A binder at this site must cover greasy and aromatic side chains spread across helix and strand, while accommodating the polar groups among them and in the neighboring loops. The target is a sensor histidine kinase from Dehalococcoides, possibly a single domain of it, and the binder is a nanobody. All structures and outcomes described here are computed predictions, not laboratory measurements.

Target sequence: MKLTGMSAELTTDKTAPIPKPVAEVLYRIFHEAIWNAQRHSKASHIDVILKIVENGVRLAVIDDGCGFNLYKSLQSGKFGGLKSMRRRAELMGGSFNIESEIGKGTSIEVFIPFSVG

Starting nanobody: QVQLQESGGGLVQPGGSLRLSCIASGRTDFILIMGWFRQVPGKERTFVSGITDMFGATYYVNSVKGRFTISRDRAKNTVYLQMNSLKPEDTAVYYCAALYLLTAATYWGQGTQVTVSS

In silico complex, binder last:
């Protein structure tokens, strides 16, 4: 089945250097989030938001797809990338937040501070 | 940091085809998404199509679904937009765009004109 017709919106507001170790973590989290959205959500639209904040960077990937039961998925481990994404963010001193409900899509937000280590 | 150069625009009759190319150069190792936007004079740029770096996931606005195909040659850092069954409403300046992670910025090419008229 072709997934043609799905769109994306990219949002940034200011430019600043991102340390390479932080960028490597965000790169992996981004692609895992996109992979899950494309495989599981039947979304028609995805927003990618990348913002520099005071001492770090936030990345959000938000889809309007079918969503899933977050609590059940965490208990079963079936959404395998979630624990990996959270661990990567937390090892960098950051945070990882996910919200998903059946019928309401999925929102993944990660924050990673610049001063890690 | 990232430099983008488009090519392939031109004048074509309705129903015709064009293939746009965008070569990325400079610091390309943290591009998240490359894609195409288009702009009609007096209006904002609007999304056309995009492709993600690692897994090559593709996205299209509904109005080009089934007519346009985005693809990529990773070895050449080049993204293509195959535009078939062109319509007058596809007339616009087409811009290549790249979301670059190391600066949290979107980089744009200079644009290439696509004109569809009889």
């Amino acid at each position: 089945m072709k997934l043609t017709g799905m769109s994306a919106e990219l949002t940034t507001d200011k430019t600043a250097p991102i340390p390479k170790p932080v960028a490597e973590v965000l790169y992996r989290i981004f692609h895992e989030a996109i992979w899950n959205a494309q495989r599981h959500s039947k979304a028609s639209h995805i927003d990618v938001i990348l913002k520099i904040v005071e001492n770090g960077v936030r990345l959000a990937v938000i889809d309007d797809g079918c969503g899933f039961n977050l609590y059940k998925s965490l208990q079963s481990g079936k959404f395998g990338g979630l624990k990996s994404m959270r661990r990567r963010a937390e090892l960098m001193g950051g945070s990882f937040n996910i919200e998903s409900e059946i019928g309401k899509g999925t929102s993944i937000e990660v924050f990673i501070p610049f001063s890690v280590g | 940091q990232v430099q983008l150069q488009e090519s392939g625009g031109g004048l074509v009759q309705p129903g015709g085809s064009l293939r746009l190319s965008c070569i990325a150069s400079g610091r390309t190792d943290f591009i998240l998404i490359m894609g195409w936007f288009r702009q009609v004079p007096g209006k904002e740029r609007t999304f056309v199509s995009g492709i993600t770096d690692m897994f090559g996931a593709t996205y299209y606005v509904n109005s080009v679904k089934g007519r346009f195909t985005i693809s990529r040659d990773r070895a050449k850092n080049t993204v293509y937009l195959q535009m078939n069954s062109l319509k007058p409403e596809d007339t616009a300046v087409y811009y290549c765009a790249a979301l670059y992670l190391l600066t949290a910025a979107t980089y744009w090419g200079q644009g290439t004109q696509v004109t569809v008229s009889s």

Residues are numbered sequentially along each chain, not by an antibody convention. In the starting model, the binder's CDR1 and CDR2 loops lie along the target's helical stretch from K20 to Q38. CDR2 also reaches the strands, CDR3 spans helix, strand and loop, and framework residues meet the target's N-terminal segment. Each trial modifies the baseline, meaning the best design so far.

Trial 1 makes L32D and A104P; the binder is now predicted to bind far less readily. In the baseline, binder L32 rests on target Y27 and F30, and binder A104 on target L50 and I52. The variant has no reliable placement. A charge against aromatic rings could be costly, as could a proline constraining CDR3, but this trial cannot separate the two.

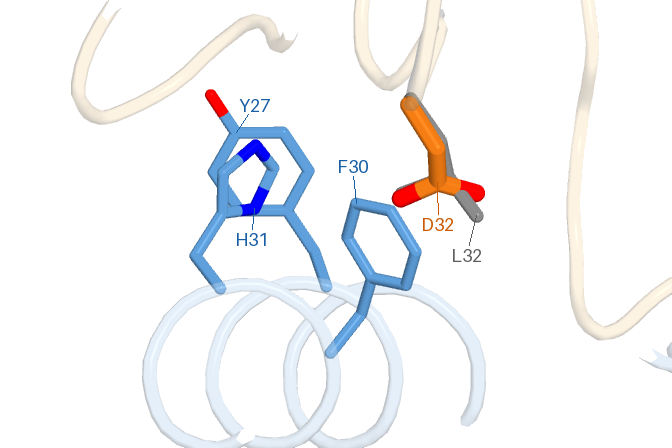
Binder L32D is laid onto the baseline's pose near target Y27, F30 and H31, with the old side chain gray, the new one orange and target residues blue. In every panel, a dashed line is a polar contact in that particular model; the description keeps to bonds found in a majority of the models.

In trial 2, the F30Y and A104V variant is expected to bind less avidly than the baseline. Binder Y30 keeps the phenylalanine's contacts with target A23, E24 and Y27 but loses K20. Binder V104 adds target L10 and I18 to L50 and I52, while binder Y59 loses target S7. Extra hydrophobic contact at one position evidently does not guarantee a better interface overall.

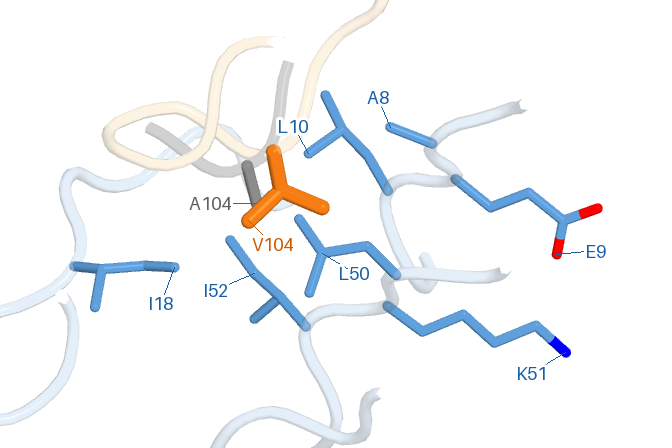
Binder A104V is shown with target residues including L10, I18, L50 and I52.

Trial 3 pairs F55Y with Y59H, and predicted binding is far worse. Binder F55 normally lies against target H31 and W35, and binder Y59 against target M6, S7, A8, I34 and I46. No dependable complex emerges for the variant. Both substitutions put more polar rings at packing positions, so either might be responsible.

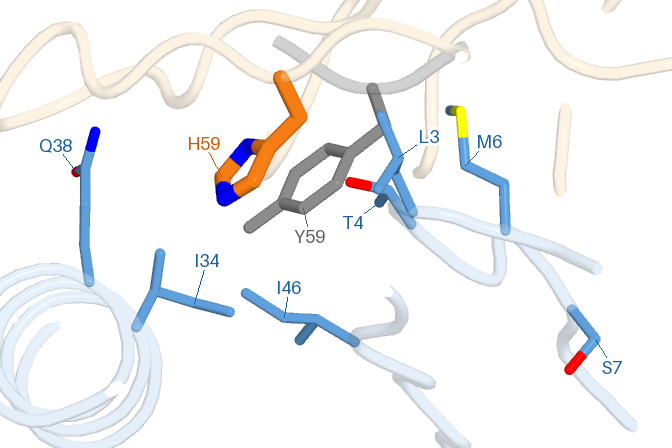
Binder Y59H is shown with target residues including M6, S7, I34 and I46.

Trial 4 sets I33V and T106N against the baseline: the variant is modelled to bind more weakly. Shortening binder I33 trades target L10 for target F30, and binder N106 gives up the threonine's faint contact with target T12. The backbone hydrogen bond from binder T103 to target A16 also disappears, suggesting that CDR3 sits less well.

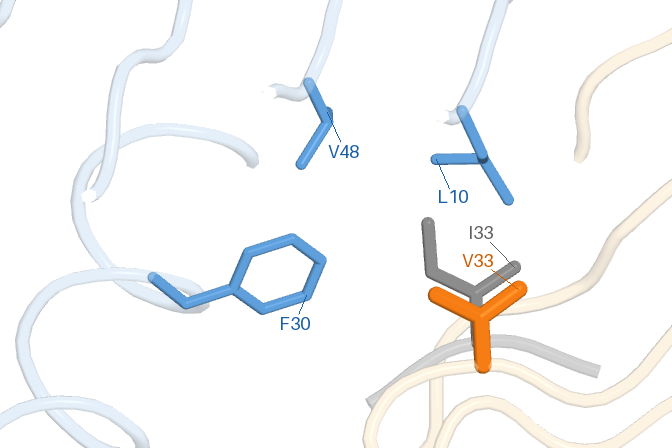
Binder I33V is shown with target L10, F30 and V48.

In trial 5, L32S greatly hurts predicted binding. The leucine covers target Y27 and F30, and with serine the binder cannot be placed with confidence. This substitution stands alone, so the loss belongs to position 32. A small hydroxyl-bearing side chain probably cannot replace the hydrocarbon surface that leucine offers these rings.

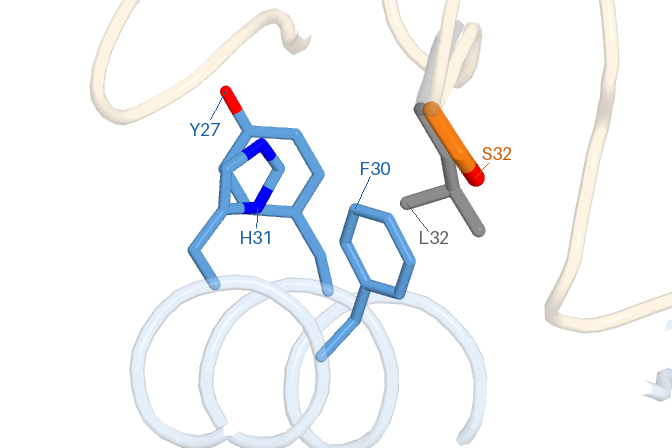
Binder L32S is laid onto the baseline's pose near target Y27, F30 and H31.

Where D53N is made, in trial 6, computed affinity falls steeply. Binder D53 lies against target Y27 and hydrogen-bonds to it, whereas the variant's position is uncertain. Asparagine has nearly the same shape but no charge, so the likely explanation is chemical: a carboxylate accepts a hydrogen bond from tyrosine more strongly than an amide does.

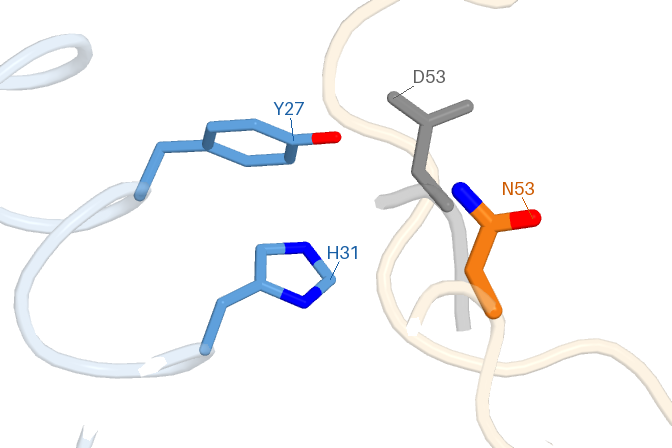
Binder D53N is shown with target Y27 and H31.

Trial 7 makes D29I and T58S; the binder is now predicted to bind less readily. Binder D29 only grazes target K20, and isoleucine finds no lasting partner. Binder position 58 exchanges a marginal contact with target Q38 for one with L3. Losing a negative charge near lysine may matter, but these slight contacts do not explain the result.

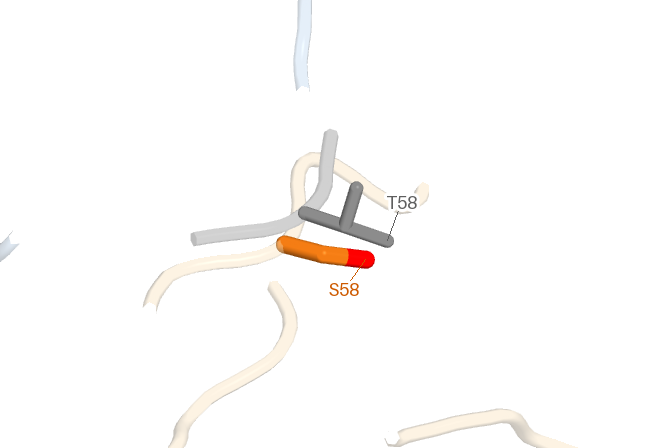
Binder T58S is shown, with no target residue near enough to draw.

In trial 8, the T103Y and A104L variant is expected to bind more avidly than the baseline. Binder position 103 trades its backbone hydrogen bond to target A16 for packing against P17, and proline is often a good partner for an aromatic ring. Binder L104 keeps target L50 and I52 and adds T12 and K51. Contacts shift elsewhere too: binder L32 gains a backbone hydrogen bond to target H31, while binder Y60 loses its bond to target M6. Neither substitution can take sole credit, and both enter the new baseline.

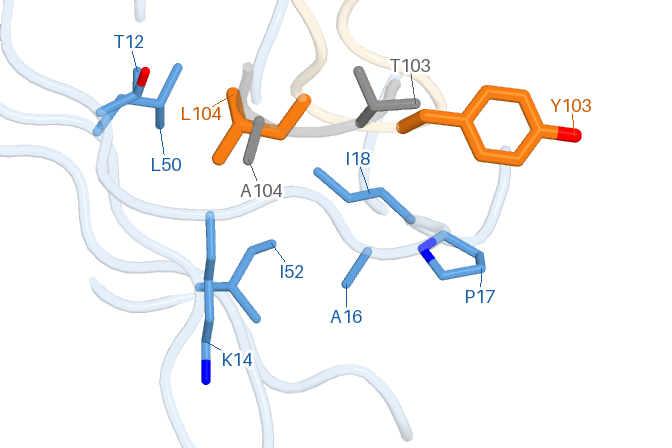
Binder A104L and T103Y are shown with target residues including T12, A16, P17, L50 and I52.

Trial 9 pairs F55V with Y59K, and predicted binding is far worse. In this baseline, binder F55 meets target H31, E32 and W35, and binder Y59 hydrogen-bonds to target Q38. The variant yields no trustworthy arrangement. Removing either ring, or introducing a charge near hydrophobic surface, could account for that.

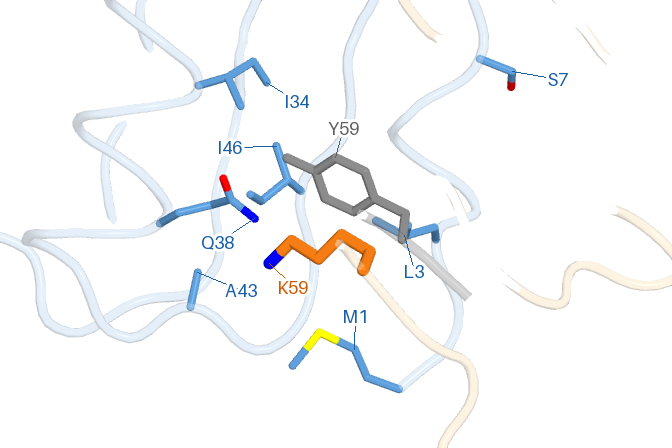
Binder Y59K is shown with target residues including S7, I34, Q38 and I46.

Trial 10 sets A57R against the baseline: the variant is modelled to bind more weakly. The arginine keeps the alanine's contact with target W35 and adds packing and a hydrogen bond to Q38. The contacts alone do not explain the loss; desolvating and ordering a long, charged side chain may cost more than the bond returns.

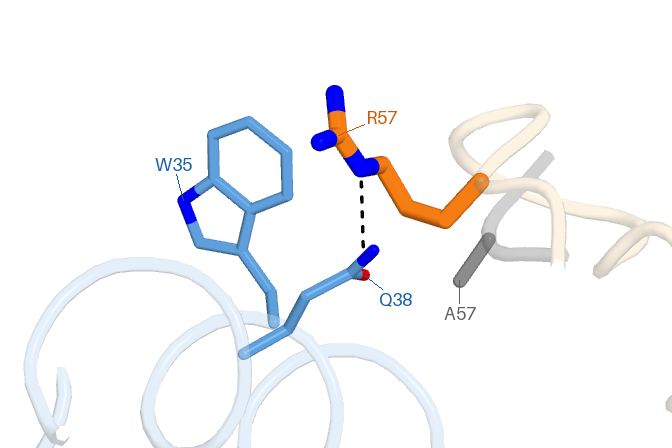
Binder A57R is shown with target W35 and Q38.

In trial 11, I33M with F55L severely hurts predicted binding. Beforehand, binder I33 touches target L3 and binder F55 covers target H31, E32 and W35; afterward, the complex is too uncertain to read. Both replacements are hydrophobic, which suggests that shape or aromatic character matters at one or both positions.

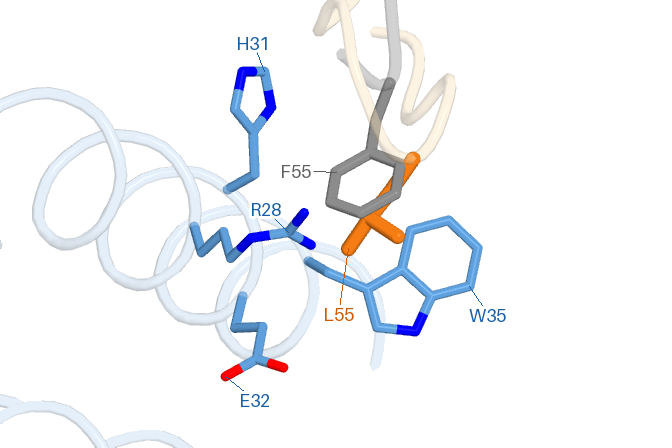
Binder F55L is shown with target R28, H31, E32 and W35.

Where F30Y and M54P are made, in trial 12, computed affinity drops sharply. In the baseline, binder F30 contacts target A23 and E24, while binder M54 lies along target Y27, R28 and H31 and bonds to H31 through its backbone. The variant has no convincing fit. Proline may distort that backbone, although the tyrosine could also contribute.

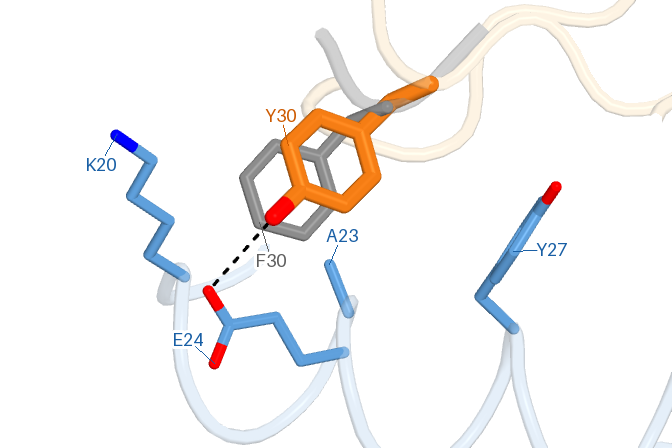
Binder F30Y is shown with target K20, A23, E24 and Y27.

Trial 13 makes L101Q; the binder is now predicted to bind far less readily. Binder L101 nestles against target A23, L26 and Y27, and the variant cannot be reliably positioned. Glutamine's amide would presumably have to shed water against a largely nonpolar patch that offers little in return.

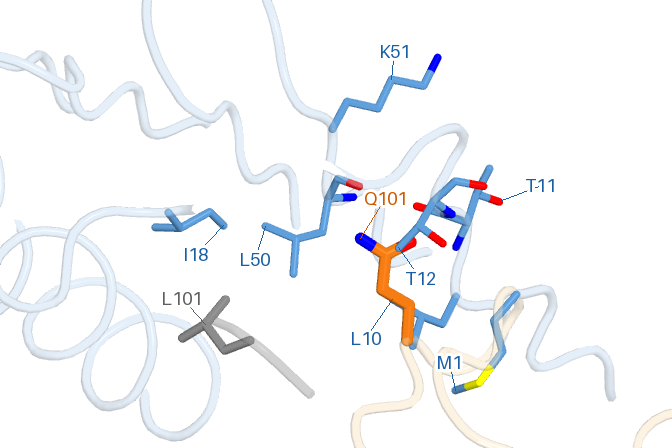
Binder L101Q is laid onto the baseline's pose, with target residues including L10, T12, I18 and L50.

In trial 14, the L104A and T106I variant is expected to bind more avidly than the baseline. The restored alanine still touches target L50 and I52. Binder position 106 leaves target M1 and just brushes L10 and T12. Elsewhere, binder F37 moves from target M1 to L10, binder F30 regains target Y27, and binder F47 regains target A8. The benefit may come from this wider reseating, though neither substitution is isolated. Both are carried forward alongside Y103.

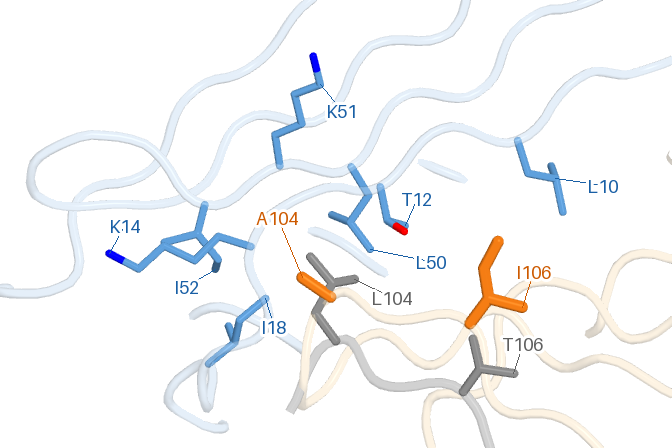
Binder L104A and T106I are shown with target residues including L10, T12, L50 and I52.

Trial 15 makes L32D alone, and predicted binding is far worse. The leucine again lies on target Y27 and F30, and the variant lacks a credible placement. Aspartate is therefore damaging without the proline of trial 1. Together with L32S, this suggests a need for nonpolar bulk here.

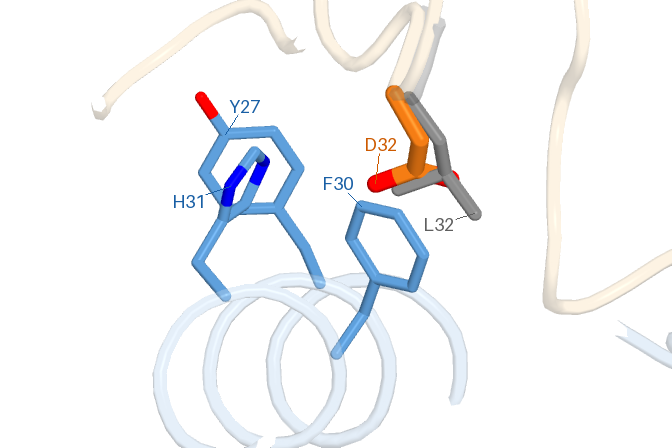
Binder L32D is laid onto the baseline's pose beside target Y27, F30 and H31.

Trial 16 sets Y59F against the baseline: the variant is modelled to bind more tightly. Removing the hydroxyl sacrifices a hydrogen bond to target Q38, but the ring keeps target M6, A8 and I46 and adds I34. Closer nonpolar packing, with no hydroxyl to desolvate, plausibly outweighs the lost bond. F59 joins the baseline.

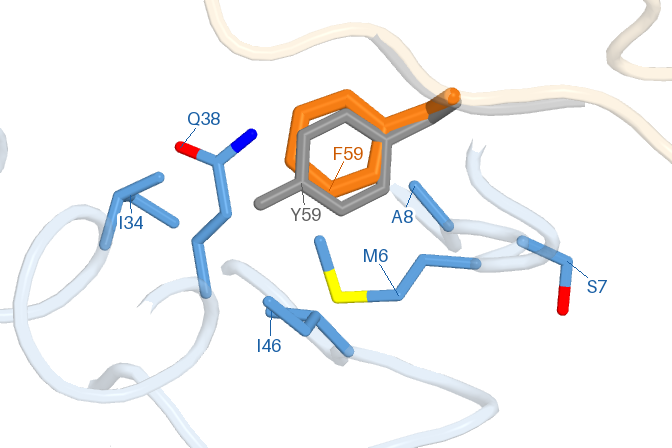
Binder Y59F is shown with target M6, S7, A8, I34, Q38 and I46.

In trial 17, M54T with Y100W is roughly neutral for predicted binding. Like the methionine, binder T54 touches target Y27 and H31 and hydrogen-bonds to H31. Binder W100 loses only a glancing contact with target L50. Binder F55 gains target I34 while binder D53 loses a backbone bond to target H31, changes that may offset each other. The baseline is retained.

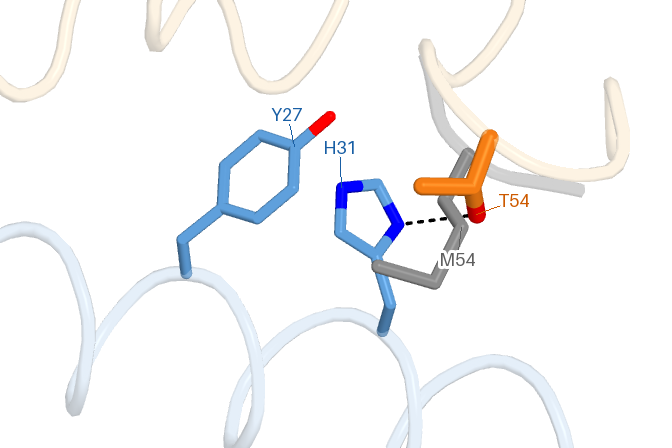
Binder M54T is shown with target Y27 and H31.

The best design overall comes from trial 16. It carries Y59F, T103Y and T106I, has a confidently modelled interface, and is predicted to bind far better than the start.

Final sequence: QVQLQESGGGLVQPGGSLRLSCIASGRTDFILIMGWFRQVPGKERTFVSGITDMFGATFYVNSVKGRFTISRDRAKNTVYLQMNSLKPEDTAVYYCAALYLLYAAIYWGQGTQVTVSS

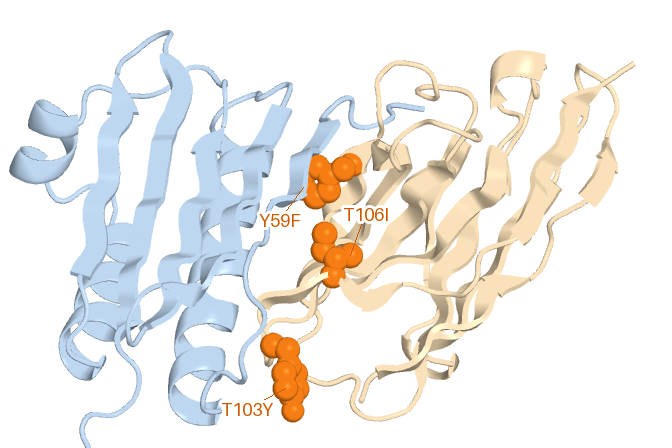
The whole final complex is shown with the target pale blue, the binder pale orange, and the side chains of Y59F, T103Y and T106I as orange spheres.

The predictions favor a mostly hydrophobic interface organized around target Y27. Single substitutions give the clearest guidance: keep binder L32 against target Y27 and F30, binder L101 against target A23, L26 and Y27, and the carboxylate of binder D53 as a hydrogen-bond partner for target Y27. At binder position 59, phenylalanine suits the patch formed by target M6, A8, I34 and I46 better than tyrosine does.

Paired substitutions more tentatively favor binder F55 on target H31 and W35, binder F30 along the helix, binder Y103 on target P17, and isoleucine at binder positions 33 and 106. Alanine suffices at binder 104, and binder 54 appears to accept methionine or threonine. The predictions argue against polar replacements for binder L32 and L101, an amide at 53 and arginine at 57, and they counsel caution with proline in the contacting loops.